Designing a helical minibinder against a DUF4258 protein

The target is a DUF4258 domain-containing protein from Hyphomicrobiales: MTSIATFTYTFHAEVMLQEREIARAWVEQAILQPDAIEQDPKHADRLRAFRAVPERDGRVLRVVYVRSDTAYRVITLFLDRGRRR

The starting design is a minibinder of 92 residues: SEELKERALDILEDVVEAHDKGEKIDEDQAEELFRILVHLAAEAGEPYPELVFLYRLMKENLGYNDEDFEEVVENLSDEDKEFLKEFIKEMQ

Co-folded model of the target and the binder:
Amino acid sequence: MTSIATFTYTFHAEVMLQEREIARAWVEQAILQPDAIEQDPKHADRLRAFRAVPERDGRVLRVVYVRSDTAYRVITLFLDRGRRR
Amino acid sequence: SEELKERALDILEDVVEAHDKGEKIDEDQAEELFRILVHLAAEAGEPYPELVFLYRLMKENLGYNDEDFEEVVENLSDEDKEFLKEFIKEMQ
């Protein structure tokens, strides 16, 4: 069976999706095809993905997640207002 | 400001992950995050969803009451303290 990426969201992340009107597809695309990625040196499995969201005028979506194999758990989300770079 | 925002996001990552795992939340970290979020919200003139989340978490999981929150921010500016008082009223 082919491995498929799976995504789960913390309660906080699900609230942020709703409150900031962020589509799950934008989050998952940021994880799979980021513009930039950072690793937390204190947490080897925690990553921060950044991707501009065309649907929001190029605002940058910041996604913090933990990864195990093909499973991704989204911890926090932030969409920077008006910041393009 | 941009440094404060980045610090808040870094602390939030730890707080949210600890909460998600059911682990004990460091009260000093939570209080530092609370001060930063109140200040940023007061500057913006509106509360952030992150502040609502943290307020509820500190009440429900850490046992803070509204007087405790006022003590947490007692050394912030008068504008920040006034913002918190209005925020608490709206959360009623």

The site has a strand side and a helical side. The target's strands present the positively charged Arg46, Arg48, Arg62 and Arg73, along with Val64, Ile75, Thr76 and Phe78, which offer surface for nonpolar packing. Its helical side contributes Phe11, His12, Val15, Met16, Glu19 and Arg20. The binder lays its first helix, rich in acidic residues, across the strands, while its third helix meets the helical side.

Every gain, loss or lack of change described here is estimated by computation, as is every structure, and none is measured. Each round applies one or more mutations to the incumbent, the best design so far, and is judged against it.

Round 1 combines E13A, V52A and V72I, and the result is a far poorer predicted binder. In the incumbent, the binder's Glu13 forms salt bridges with target Arg46, Arg48 and Arg62 and rests against Val64. Alanine only touches Arg46. It removes a like-charge approach to target Asp40, but also the carboxylate that pairs with the arginines. Binder positions 52 and 72 have no lasting contact with the target, so E13A is the likeliest cause, although it is not tested alone.

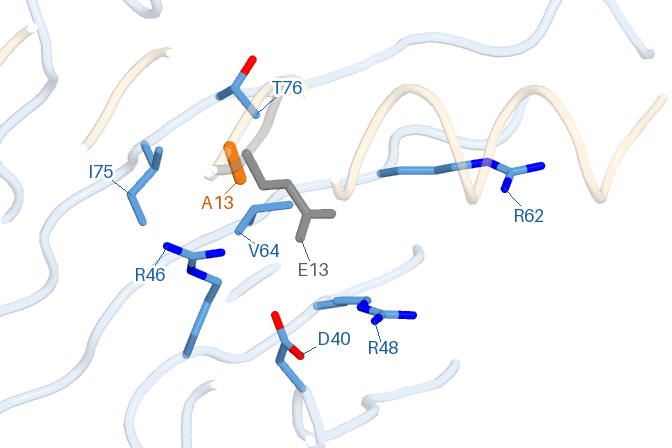
The E13A mutation near target Asp40, Arg46, Arg48, Arg62 and Val64, with the old side chain in gray, the new one in orange and target residues in blue. Here and below, any dashes link polar atoms that lie close in one sampled model; the text counts only contacts that most of the models share.

Round 2 combines V16A, I36L and F53W, and it comes out ahead in the prediction. The binder's Val16 lies against target His12, Ile75 and Thr76, whereas alanine keeps only His12. At binder position 53, the larger tryptophan ring retains His12 and also reaches target Val15. Position 36 stays out of the interface. Nearby contacts rearrange: binder Glu17 gains a salt bridge to target Arg73, for example, and binder Asp10 loses its bridge to Arg62. A smaller residue at 16 and a larger one at 53 may seat the helices better, but their contributions cannot be separated. All three mutations enter the incumbent.

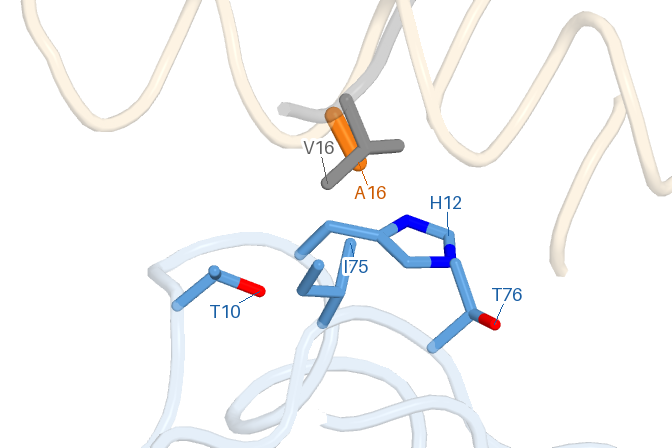
The V16A mutation, with target Thr10, His12, Ile75 and Thr76.

Round 3 makes D10Q, and predicted binding is improved. The binder's Asp10 now has a salt bridge with target Arg48. Neutral glutamine packs against that arginine instead, and binder Glu13 gains a salt bridge to it, while binder Asp14 loses a hydrogen bond to target His43. One reading is that the neighboring acids compete for Arg48 and that Glu13 is the better partner. Even a basic surface need not reward every negative charge. Gln10 is carried forward.

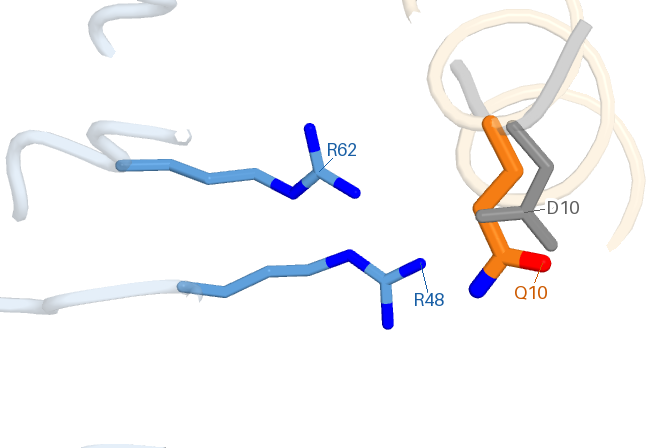
The D10Q mutation beside target Arg48 and Arg62.

Round 4 tries L9Y, which is computed to be strongly unfavorable. The binder's Leu9 sits against target Arg62 and Phe78, and tyrosine does too. Around it, binder Leu12 gains contact with Phe78, but Lys5 leaves that ring, Gln10 leaves target Arg48, and Asp20 loses its hydrogen bond to the backbone of target Phe11. Changes spread so far along the first helix suggest that the bulkier side chain shifts it.

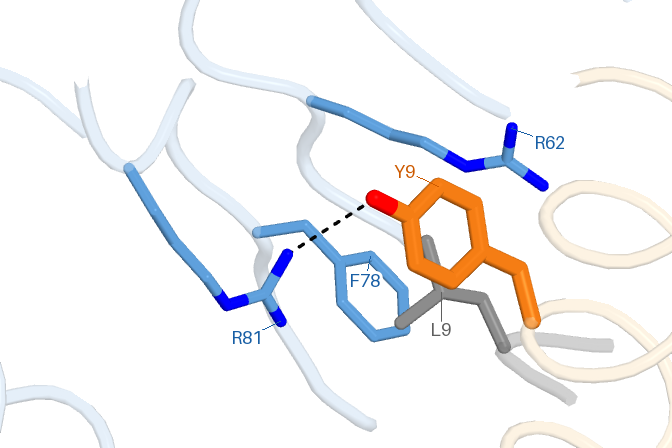
The L9Y mutation, with target Arg62, Phe78 and Arg81.

In round 5, E6R leaves the design far behind in the prediction. The binder's Glu6 forms a salt bridge with target Arg62, and the mutation reverses its charge. The variant cannot be placed reliably on the target, so its contacts are unknown. Turning an attraction into a repulsion beside an arginine-rich surface is a plausible cause.

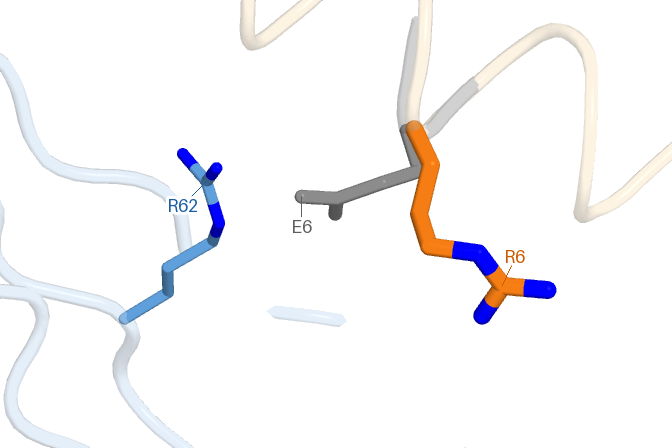
The E6R mutation near target Arg62, with the variant laid onto the incumbent's pose.

Round 6 introduces L12T, and predicted binding is greatly reduced. Both leucine and threonine at this binder position touch target His12, but the contacts of binder Lys5, Gln10 and Asp20 that were lost with L9Y disappear again. Threonine is shorter, more polar and branched close to the backbone, which suits a helix less well. It may weaken both the packing and the helix that carries those residues.

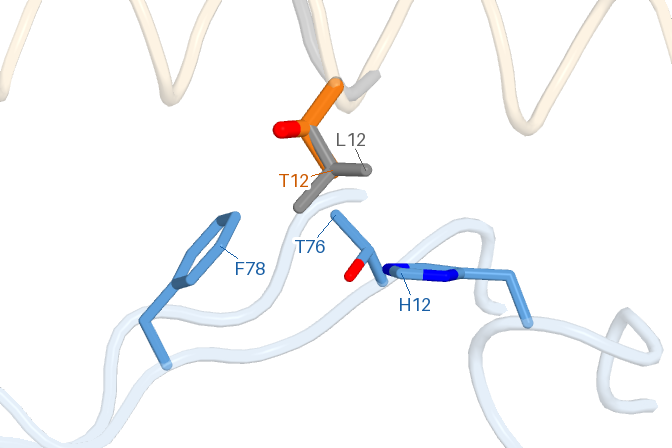
The L12T mutation among target His12, Thr76 and Phe78.

Round 7 tests L9N, which is predicted to be very harmful. The binder's leucine offers a nonpolar surface to target Phe78 and to the long side chain of Arg62. Asparagine has a similar branched shape but ends in a polar amide, which is costly to bury without hydrogen-bond partners. The model settles on no trustworthy arrangement for this complex, so lost hydrophobic packing remains an inference.

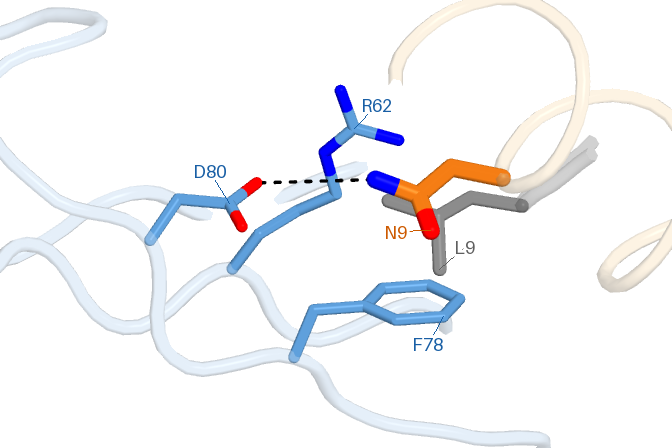
The L9N mutation, with target Arg62, Phe78 and Asp80.

Round 8 makes L54M, and predicted binding is essentially unchanged. Neither side chain at this position in the binder's third helix engages the target consistently, and both are hydrophobic. The hydrogen bond from binder Asp20 to target Phe11 drops out here too, which suggests that its loss alone does not explain the large declines in rounds 4 and 6. The incumbent keeps Leu54.

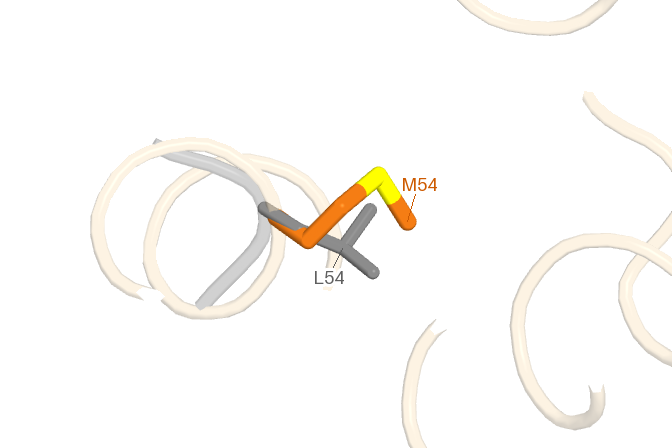
The L54M mutation, with no target residue near enough to be drawn.

Round 9 tries L9F and yields a much poorer predicted binder. Phenylalanine preserves leucine's contacts with target Arg62 and Phe78, yet binder Lys5 again parts from Phe78, and binder Gln10 from Arg48. Because phenylalanine lacks the hydroxyl of tyrosine, that group is unlikely to be the main problem with L9Y. The size and flat shape of the ring are better suspects.

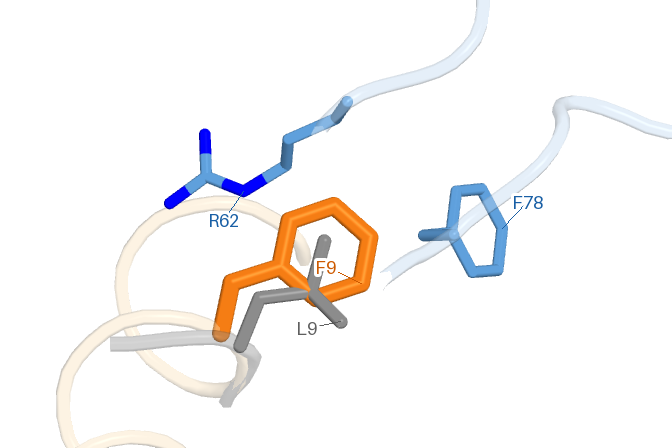
The L9F mutation beside target Arg62 and Phe78.

In round 10, D20E is computed to be highly unfavorable. The binder's Asp20 nestles against target Thr10 and Phe11, hydrogen bonds to the Phe11 backbone and forms a salt bridge with Arg73. Glutamate keeps the polar interactions and the Thr10 contact, but packs against Arg73 in place of Phe11. So small a change does not readily explain so large a decline. Perhaps the longer side chain must strain to reach the same partners.

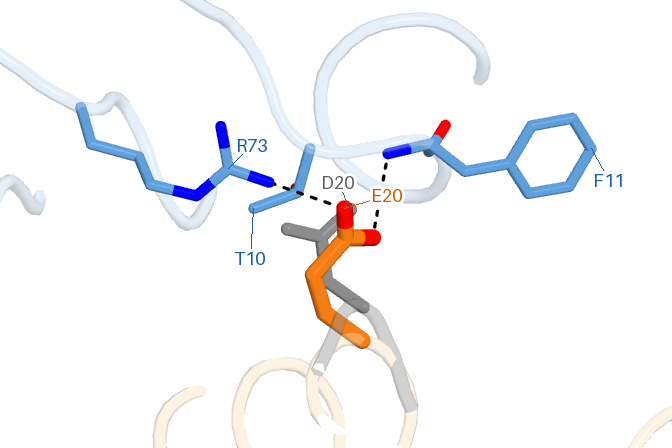
The D20E mutation, with target Thr10, Phe11 and Arg73.

Round 11 introduces L9W, which comes out far behind in the prediction. Like leucine, tryptophan meets target Arg62 and Phe78. As with tyrosine, binder Leu12 picks up Phe78 while binder Lys5 and Gln10 lose their packing on the target. All three aromatic replacements thus disturb the same neighbors. Taken with asparagine, they suggest that this position needs a side chain both nonpolar and moderate in size.

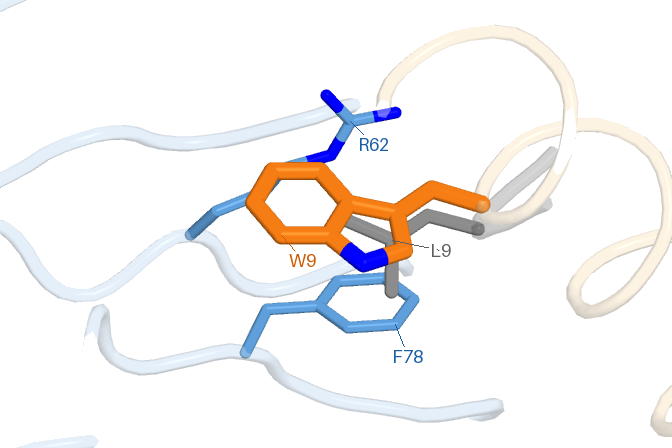
The L9W mutation next to target Arg62 and Phe78.

Round 12 tests W53Y, which is predicted to be harmless but brings no gain. Tyrosine keeps the binder's contact with target His12 and gives up the one with Val15. An aromatic ring against His12 may therefore be enough, and the reach to Val15 is unlikely to account by itself for the improvement in round 2. Trp53 stays.

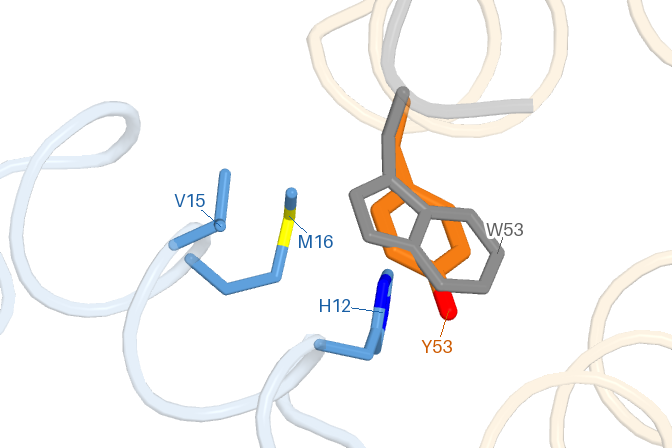
The W53Y mutation, with target His12, Val15 and Met16.

Round 13 makes P49Q, and predicted binding is reduced. Pro49, at the start of the binder's third helix, fits against target Met16, Glu19 and Arg20. Glutamine loses Arg20, and a new contact between binder Trp53 and target Met16 evidently does not compensate. Proline is often comfortable in the first turn of a helix, and its rigid ring may supply a compact packing surface that flexible glutamine cannot.

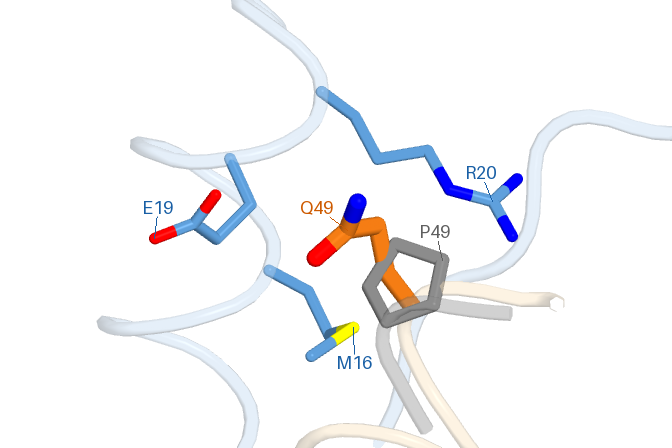
The P49Q mutation near target Met16, Glu19 and Arg20.

In round 14, E6W gives a poorer predicted binder. Tryptophan lies against target Arg62 but cannot form the salt bridge that glutamate makes. The binder also loses the contacts of Gln10 with target Arg48 and of Trp53 with target Val15, along with the Asp20 hydrogen bond. The decline is smaller than with E6R, and the order fits simple electrostatics beside an arginine: negative is preferred to neutral, and neutral to positive.

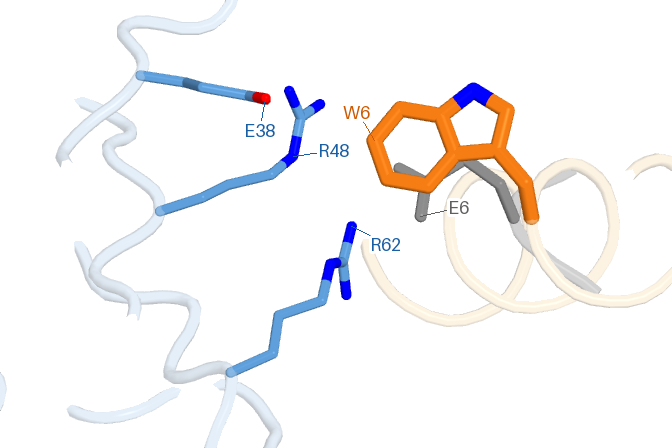
The E6W mutation, with target Glu38, Arg48 and Arg62.

Round 15 tries A16L, and predicted binding is sharply reduced. The binder's Ala16 touches target His12, and the leucine variant gives no dependable model of the complex. Since valine here already reached target Ile75 and Thr76, the still larger leucine probably has too little room between the helix and the target.

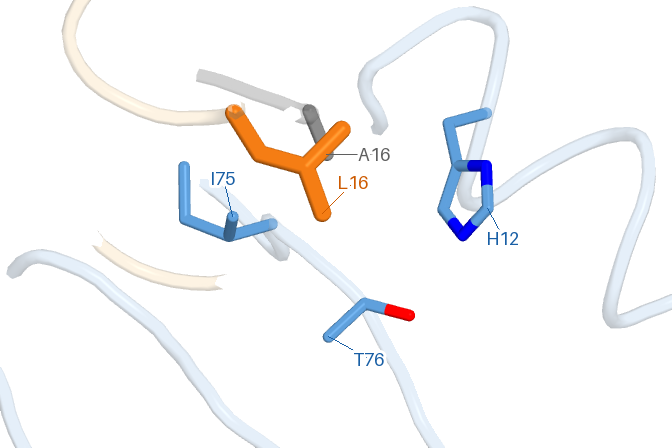
The A16L mutation among target His12, Ile75 and Thr76.

Round 16 combines K5Y, A16T and W53H, and the set is predicted to be severely harmful. In the incumbent, Lys5 leans on target Phe78, Ala16 on His12, and Trp53 on His12 and Val15. The variant's placement is too uncertain for new contacts to be read. It adds bulk at positions 5 and 16 and puts a smaller, more polar ring at 53, and any of these could contribute.

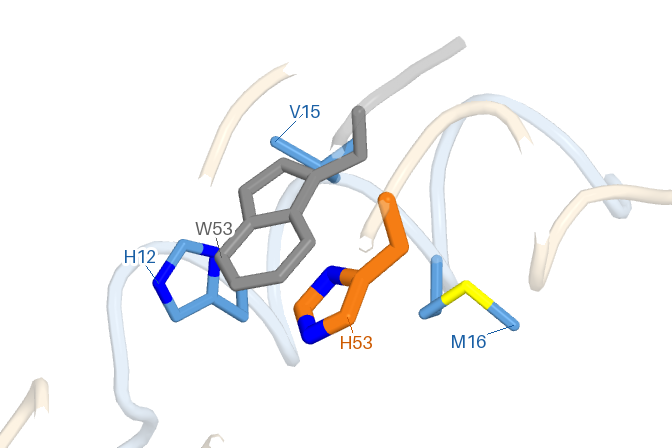
The W53H mutation, with target His12, Val15 and Met16.

Round 17 introduces K21A, which comes out about level in the prediction. The binder's Lys21 lies close to the like-charged target Arg73, while alanine makes no persistent contact. Removing the repulsion may matter little because a flexible lysine can turn toward water, where its charge is screened. The incumbent retains Lys21.

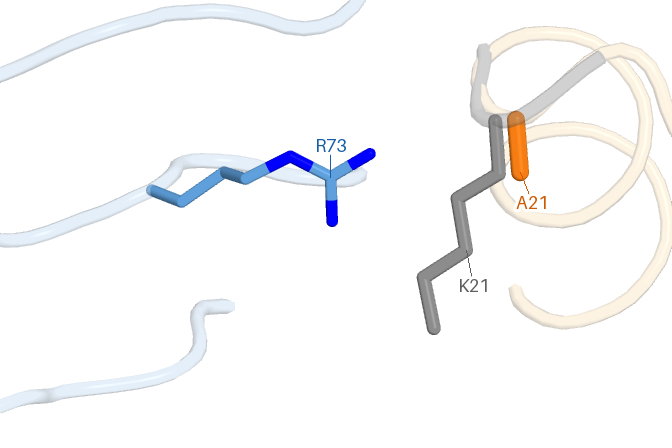
The K21A mutation beside target Arg73.

Round 18 makes A41S, which is computed to be favorable. Position 41 lies in the binder's second helix, and neither alanine nor serine holds a contact with the target. The difference appears in a binder loop, where Tyr48 now packs against target Phe78. Serine may act indirectly by adjusting that loop, though the contacts do not show how. The mutation is kept.

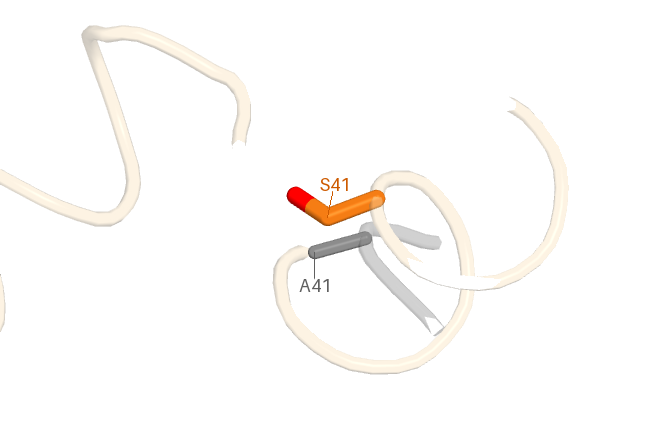
The A41S mutation, with no target residue within drawing range.

The best design overall carries D10Q, V16A, I36L, A41S and F53W, and is a far better predicted binder than the start: SEELKERALQILEDVAEAHDKGEKIDEDQAEELFRLLVHLSAEAGEPYPELVWLYRLMKENLGYNDEDFEEVVENLSDEDKEFLKEFIKEMQ

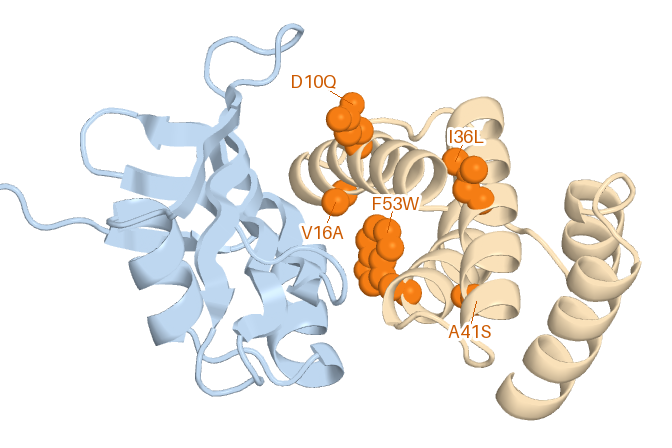
The whole final complex, with the target in pale blue, the binder in pale orange and the side chains that differ from the start as orange spheres.

Against this target, the predictions favor a first helix with acids placed to meet the arginines on the strands. Binder Glu6 pairs with target Arg62, Glu13 with Arg46, Arg48 and Arg62, and Asp20 with Arg73, where the short aspartate is much preferred to glutamate. Binder Asp14 and Glu17 also form salt bridges, though neither is varied. At position 10, neutral glutamine does better than aspartate.

Among these charges, the predictions favor closely fitted nonpolar side chains: leucine at binder position 9 against target Arg62 and Phe78, and leucine at 12 and a small residue such as alanine at 16 against target His12. On the binder's third helix they favor proline at 49, facing target Met16, Glu19 and Arg20, and either tryptophan or tyrosine at 53 against His12. Away from the interface, they prefer serine to alanine at 41.

The changes to avoid in the binder, by the same predictions, are aromatic rings or a polar amide at 9, threonine at 12, leucine-sized bulk at 16, glutamine at 49, and removal or reversal of the negative charge at 6. Removing the charge at 13 is probably costly as well.